Designing a minibinder against a PerC family regulator

The binder covered a largely helical surface of a PerC family transcriptional regulator from Escherichia coli. At the centre of this surface, a short loop led into a helix that began with exposed backbone NH groups and a pair of arginines. Hydrophobic side chains and further positive charges lay on either side. All structures and effects on binding described here were computed rather than measured.

Target sequence: MSTQKRRLEAVEDLIALKLEVAGCWRRASARWLTVMGEADITDAQREWLLRRREYCMSQIMPPGKVNSEK

Starting binder, 94 residues: PSLLTALDKLVAKASKSPFPIDVDAVDYVKEVVRNYEVKDTLSVLNSYVAQYAIDLENAKKAGLEKEITEDTEDALKLFKAMAKVAEKEVKRRA

Backbone model:
């Protein structure tokens, strides 16, 4: 059980969803950032959007900008 | 003009078109320009180019709307232009 759900309010965006489904993760992350900049985004929505951007970025490539050559 | 000024001009020109620019990515590139070597700037830009190239291929494979595909092409073009400017600066210093 988590009371953390009250801090999160999902935001719907058809373009971002289509980008995610297609595997366009860099574009999807950028789209969510644009959505976050719209007027009247609540704190609960902003927190959700930040986590959604983190999720998109985690799908792009392994983290740690250094190239792994193993 | 400085590398930062040249990159700012490219971003400003791109801002006149309707495609959404990832301002966090641009800000990160500028941070690298200020704090690291020009080769590091080029490396970051080449990584973004690779990422947008993959997105473009995936958008085409998925048959996404022309508007979305064109926005992805425009984003790729911006980061490629930035990478070319950084590459010229790397060669100038070599």
């Amino acid at each position: 059980m988590s009371t953390q759900k009250r801090r999160l309010e999902a935001v719907e965006d058809l373009i971002a969803l289509k980008l995610e489904v297609a595997g366009c993760w860099r574009r999807a992350s950028a789209r969510w950032l644009t959505v976050m900049g719209e007027a009247d985004i609540t704190d609960a929505q902003r927190e959700w959007l930040l986590r959604r951007r983190e999720y998109c970025m985690s799908q792009i490539m392994p983290p740690g900008k250094v190239n792994s050559e193993k | 003009p400085s590398l930062l000024t040249a990159l700012d001009k490219l971003v400003a020109k791109a801002s006149k078109s309707p495609f959404p620019i990832d301002v966090d990515a641009v800000d990160y590139v500028k941070e690298v320009v200020r704090n690291y070597e020009v080769k590091d700037t080029l490396s970051v830009l080449n990584s973004y180019v690779a990422q947008y190239a993959i997105d473009l291929e995936n958008a085409k494979k998925a048959g996404l709307e022309k508007e979305i595909t064109e926005d992805t092409e425009d984003a790729l073009k911006l980061f490629k232009a930035m990478a070319k400017v950084a590459e010229k600066e790397v060669k100038r210093r070599a």

Initially, the binder's Asp55 hydrogen bonded to the backbone of target Trp25, Arg26 and Arg27, a natural place for a carboxylate because the start of a helix has unpaired NH groups. Binder Asp22, Tyr48, Gln51 and Tyr52 surrounded target Arg26. On one flank, binder Ala62 and Leu64 covered target Ala22, and on the other, binder Val23 and Asp24 met target Leu33. Each mutant carried two mutations in the binder and was compared with the best design so far.

The first mutant, Tyr28 to Leu with Leu64 to Val, came out far behind in the prediction. Neither side chain at binder position 28 touched the target steadily. In a binder loop, Leu64 had rested against target Ala22, which the shorter valine only grazed, and binder Ile68 lost its backbone hydrogen bond to target Arg27. Poorer coverage of the alanine may have contributed.

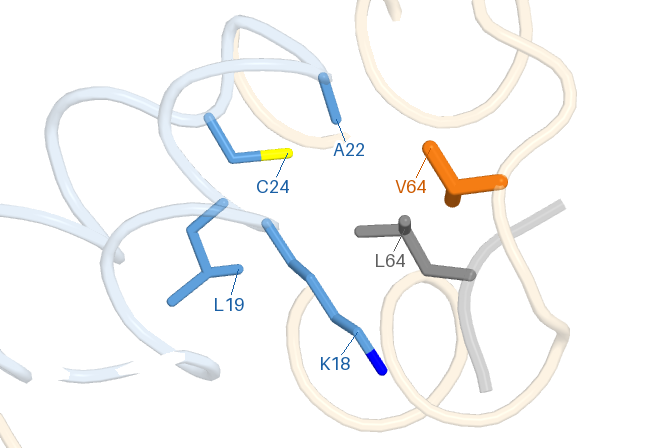
Binder Leu64 to Val near target Lys18, Leu19, Ala22 and Cys24, with the old side chain gray, the new one orange and target residues blue. Dashes in these pictures mark polar contacts in a single prediction; the text counts only contacts that most of the models share.

With Gln51 to Asn and Ala59 to Leu, the binder was predicted to bind much worse and could not be placed reliably. In its third helix, Gln51 had hydrogen bonded to target Arg26 and touched Ile60, while Ala59 just reached target Cys24. Leucine may have been too bulky there, although neither mutation was tested alone.

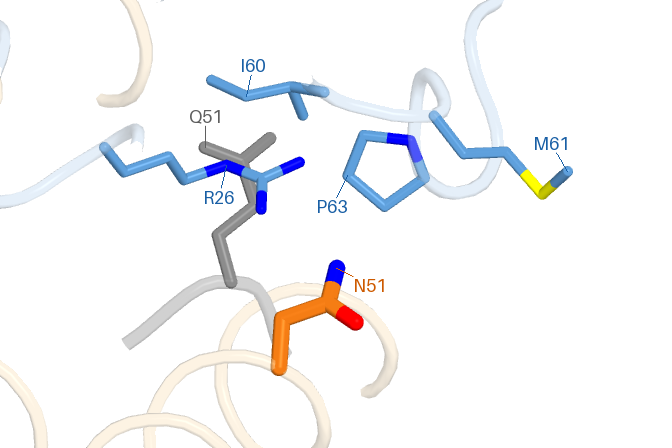
Binder Gln51 to Asn beside target Arg26, Ile60, Met61 and Pro63.

Changing Asp22 to Ala and Glu65 to Tyr put the design far behind in the prediction. These binder loop residues had formed salt bridges with target Arg26 and Lys18, respectively. Both replacements removed negative charge facing a positive surface, a possible cost, but the binding arrangement was too uncertain to show new contacts.

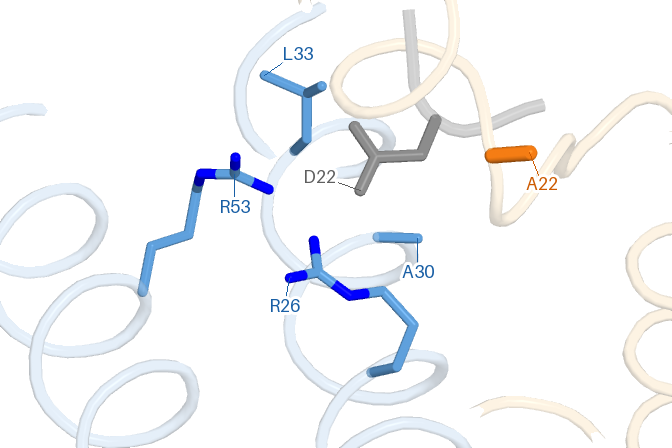
Binder Asp22 to Ala, overlaid on the earlier pose, with target Arg26, Ala30, Leu33 and Arg53.

Tyr48 to Leu with Asn58 to Ser was predicted to bind far worse. In the binder's third helix, the Tyr48 ring had lain against target Arg26, and Asn58 had hydrogen bonded to the backbone of target Gly23. Leucine hardly reached the arginine, while serine lost the hydrogen bond and merely brushed target Ala22 and Cys24. The bond from binder Ile68 to target Arg27 also disappeared. Both replacements seemed too small for these roles.

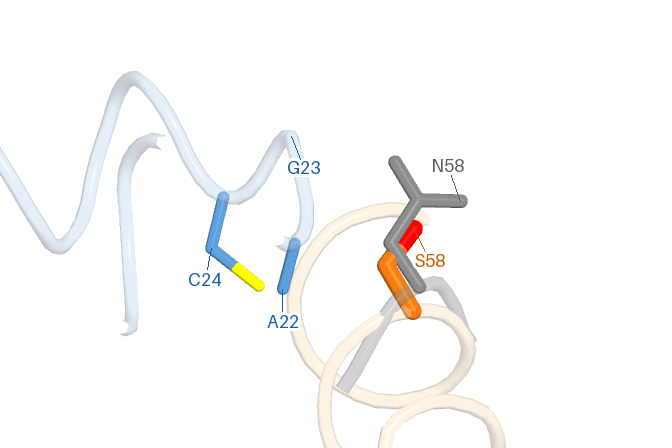
Binder Asn58 to Ser near target Ala22, Gly23 and Cys24.

Next came Asp24 to Glu and Leu64 to His, which fell far behind in the prediction. Binder Asp24, in the second helix, had touched target Leu33 and paired with Arg53. Glutamate kept the charge on a longer arm, while histidine put a polar ring where leucine had covered target Ala22. No dependable complex emerged to show which mattered.

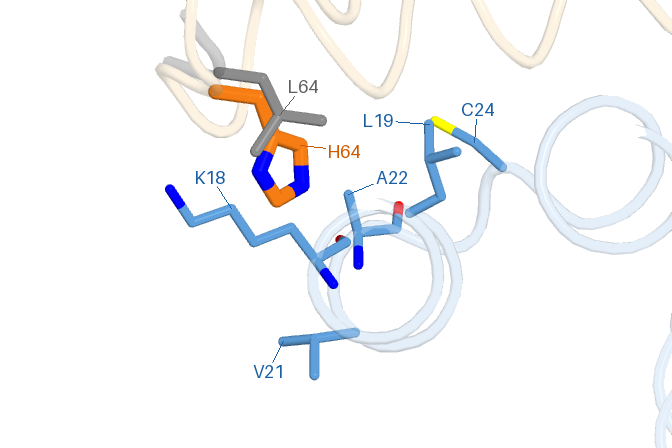
Binder Leu64 to His, overlaid on the earlier pose, with target Lys18, Leu19, Val21, Ala22 and Cys24.

The combination of Gln51 to Glu and Glu65 to Tyr was predicted to bind much worse. Binder Glu51 turned the hydrogen bond with target Arg26 into a salt bridge and still touched Ile60. Binder Tyr65, however, only skimmed target Lys18, and binder Ile68 lost its bond to target Arg27. Gaining a salt bridge did not guarantee a better design.

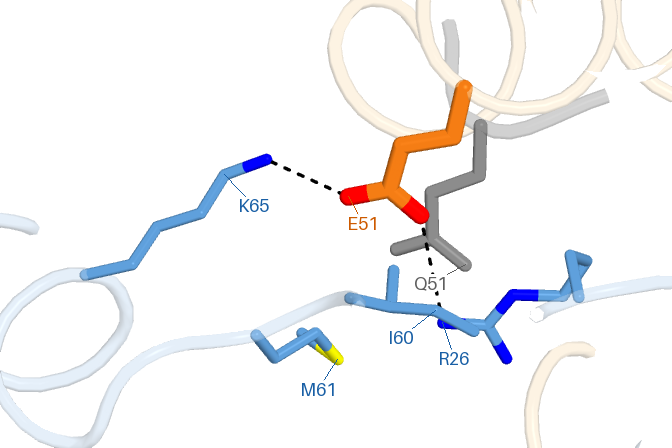
Binder Gln51 to Glu with target Arg26, Ile60, Met61 and Lys65.

For Tyr28 to Glu with Leu64 to Tyr, predicted binding was far worse, and the binder's position was uncertain. Its Tyr28 had made no lasting target contact, though it could have supported the fold. Valine, histidine and tyrosine at binder position 64 had now all accompanied large losses, suggesting that leucine's shape suited target Ala22, although another mutation was always present.

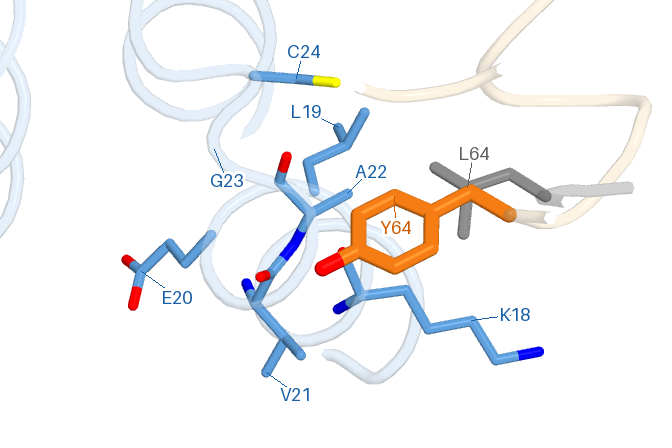
Binder Leu64 to Tyr, overlaid on the earlier pose, along target residues Lys18 through Cys24.

Gln51 to Ser with Glu65 to Gln came out about level in the prediction and was not kept. Binder Ser51 retained a hydrogen bond to target Arg26 but no longer reached Ile60. Binder Gln65 scarcely touched target Lys18, and binder Asp22 lost its salt bridge to target Arg26. Neither original salt bridge therefore appeared indispensable.

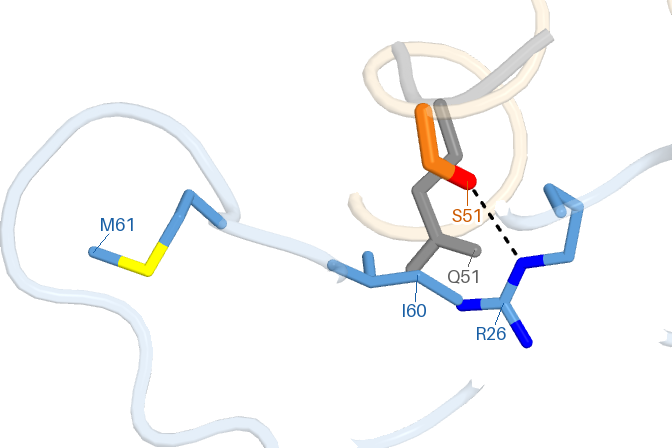
Binder Gln51 to Ser near target Arg26, Ile60 and Met61.

A mutant carrying Asp22 to Lys and Asp55 to His finished far behind in the prediction, without a trustworthy placement. Lysine brought a positive charge to the binder position that had paired with target Arg26. Histidine replaced the compact carboxylate that had bonded to the target backbone from Trp25 to Arg27. Either could plausibly have disrupted the centre of the interface.

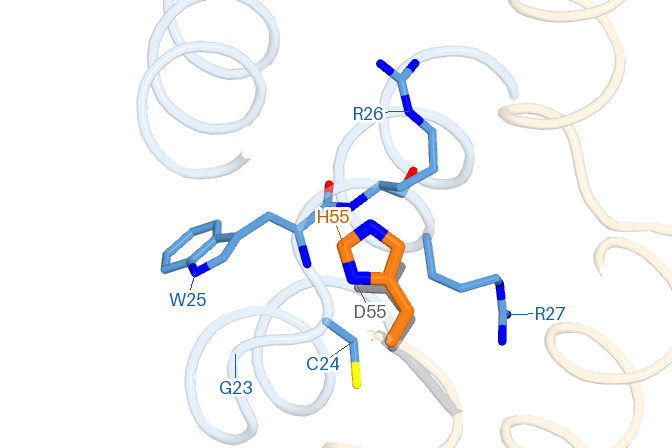
Binder Asp55 to His, overlaid on the earlier pose, with target Gly23, Cys24, Trp25, Arg26 and Arg27.

Thr41 to Val with Thr72 to Ile was predicted to bind better and became the best design so far. Binder position 41 had no steady target contact before or after. In the fourth helix, Ile72 gave up threonine's hydrogen bond to target Arg27 but stayed against it, and binder Asp71 gained contact with that arginine. Binder Gln51 and Ile68 lost their hydrogen bonds to the target, and Asp55 no longer pressed against target Arg27. Isoleucine may have suited the arginine's hydrocarbon stem, though Val41 could also have helped through the fold.

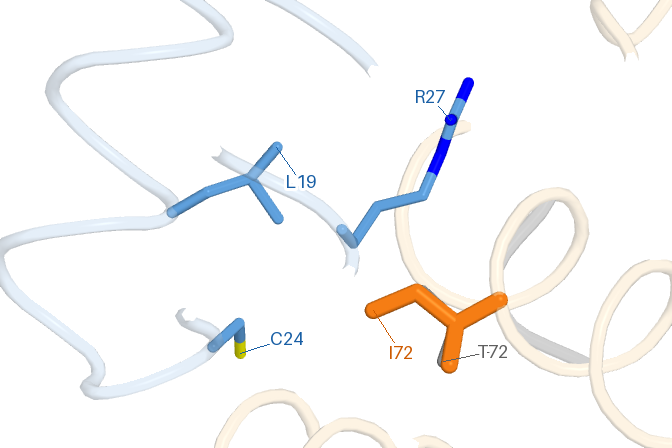
Binder Thr72 to Ile beside target Leu19, Cys24 and Arg27.

Added to that design, Asp24 to Gly and Arg34 to Glu came out ahead in the prediction, and both were carried forward. Binder Asp24 had by then formed salt bridges with target Arg26 and Arg53, whereas glycine only brushed target Leu33, Arg53 and Glu69. Binder position 34 made no steady target contact in either form. Elsewhere, the backbone of binder Pro20 gained a hydrogen bond to target Arg27, binder Tyr28 met target Ser68, and binder Asp22 came near the like-charged target Glu69. Removing a side chain may have let the surfaces settle differently, but the two mutations could not be separated.

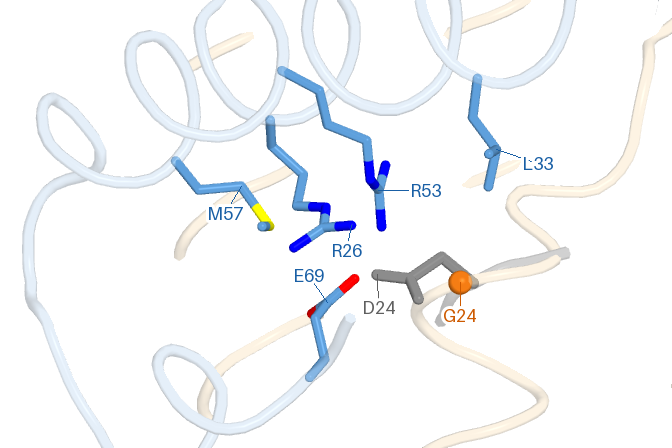
Binder Asp24 to Gly with target Arg26, Leu33, Arg53, Met57 and Glu69.

Against this new design, Asp22 to Glu with Asn58 to Lys was predicted to bind far worse. Binder Glu22 kept the contacts with target Arg26 and Ala30 and added a salt bridge to Arg53. Binder Lys58 lay against target Gly23 without asparagine's hydrogen bond, and binder Tyr28 and Tyr48 lost contact with target Glu69. As with serine earlier, losing the bond to Gly23 may have been costly.

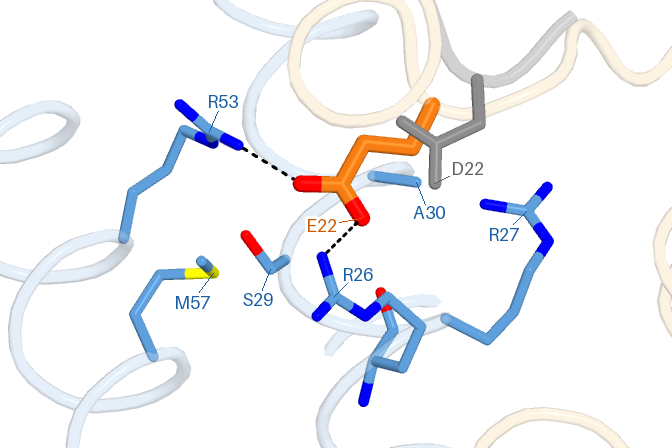
Binder Asp22 to Glu among target Arg26, Arg27, Ser29, Ala30, Arg53 and Met57.

Thr5 to Asp and Pro20 to Tyr left predicted binding about the same and were not adopted. Binder position 5, in the first helix, had no steady target contact either way. Tyr20 lost the backbone bond that proline had made to target Arg27, while binder Glu65 lay more closely against target Lys18. That backbone bond seemed dispensable.

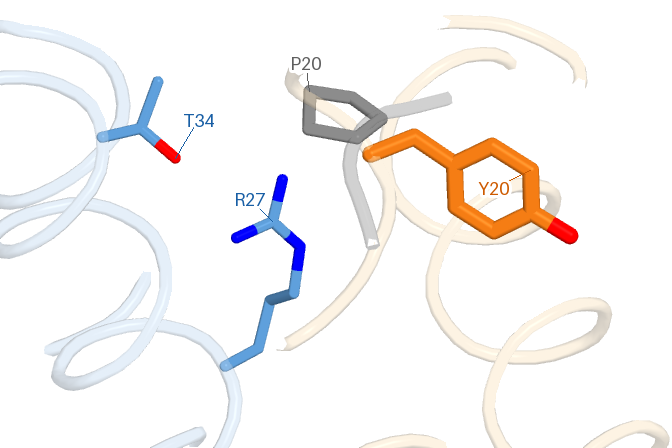
Binder Pro20 to Tyr near target Arg27 and Thr34.

Gln51 to Asp with Ala75 to Arg came out neither ahead nor behind in the prediction, so the design stayed unchanged. Binder Asp51 added a salt bridge to target Arg26, and Arg75, unlike alanine, reached target Arg27, bringing positive charges together. Binder Tyr48 gained contact against target Glu69, but binder Pro20 and Asp22 lost their bonds to the central arginines. Gains and losses may have cancelled.

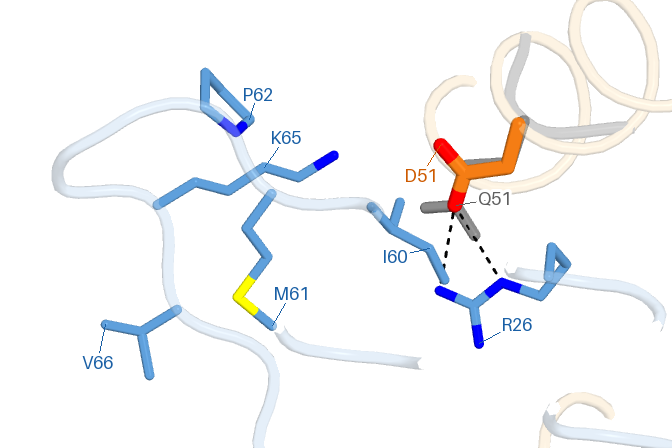
Binder Gln51 to Asp with target Arg26, Ile60, Met61, Pro62, Lys65 and Val66.

Replacing Asp22 with Thr and Ile68 with Phe gave a mutant predicted to bind much worse, with no reliable docking arrangement. Threonine could not keep the salt bridge to target Arg26, although that bridge had been lost before without harm. Binder Ile68 had only lightly touched target Lys18 and Leu19, and a rigid ring may have crowded that edge.

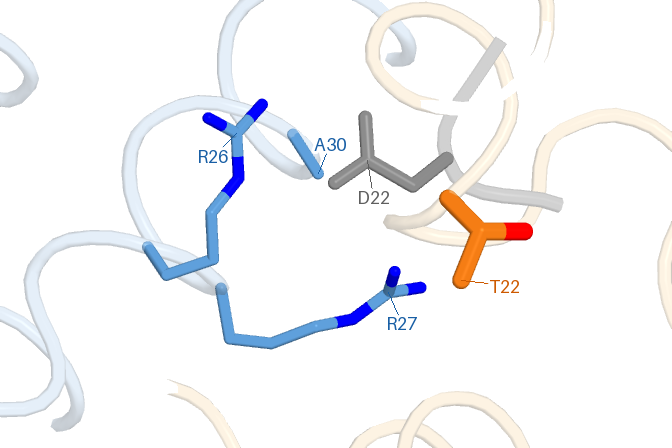
Binder Asp22 to Thr, overlaid on the earlier pose, with target Arg26, Arg27 and Ala30.

Tyr52 to Gln together with Glu65 to Lys landed far behind in the prediction, and the modelled complex was uncertain. Binder Tyr52 had lain against target Arg26 and Arg27, offering an aromatic face that glutamine lacks. The new lysine put a positive charge where glutamate had paired with target Lys18. Lost packing, repulsion or both could have been responsible.

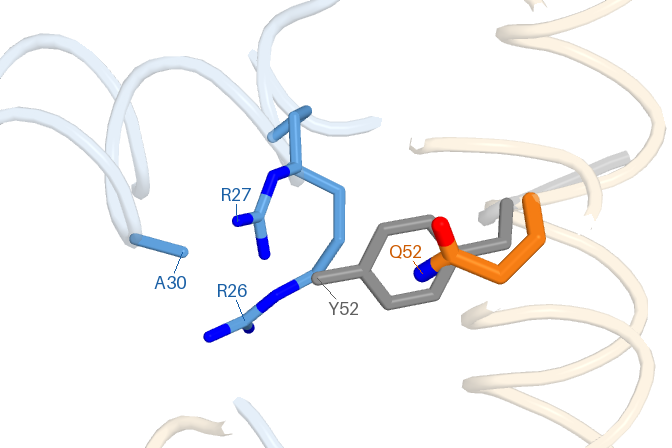
Binder Tyr52 to Gln, overlaid on the earlier pose, with target Arg26, Arg27 and Ala30.

The best design overall carried Asp24 to Gly, Arg34 to Glu, Thr41 to Val and Thr72 to Ile. It was predicted to bind far better than the start, with a confidently modelled interface.

Final binder: PSLLTALDKLVAKASKSPFPIDVGAVDYVKEVVENYEVKDVLSVLNSYVAQYAIDLENAKKAGLEKEITEDIEDALKLFKAMAKVAEKEVKRRA

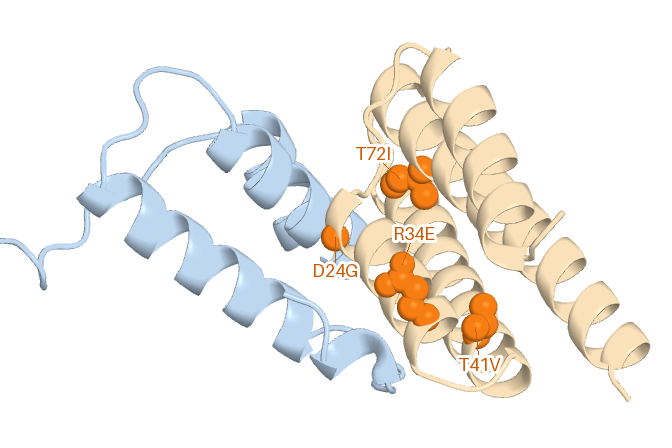
The final complex, with the target pale blue, the binder pale orange and side chains that differ from the start as orange spheres.

Taken together, the predictions favored a binder built around target Arg26 and Arg27, although paired mutations left each residue's share uncertain. Binder Asp55 and Asn58 supplied short polar groups for the exposed target backbone. Tyr48 and Tyr52 laid aromatic rings against the arginines, Asp22 and Asp71 supplied negative charge, and Ile72 provided a hydrophobic surface. On the flanks, binder Ala62 and Leu64 covered target Ala22, Val23 met target Leu33, and Glu65 paired with target Lys18. Binder Tyr28, Asp40, Val44 and Tyr48 also held the target's tail between Lys65 and Glu69, with Gly24 leaving room nearby.

The predictions argued against replacing binder Asp22, Asn58 or Leu64, since every such mutant fell far behind. They also cautioned against losing Asp55 or the tyrosines at binder positions 48 and 52, adding bulk at 59 or 68, and placing tyrosine or lysine at 65. Close fit appeared to matter more than additional salt bridges.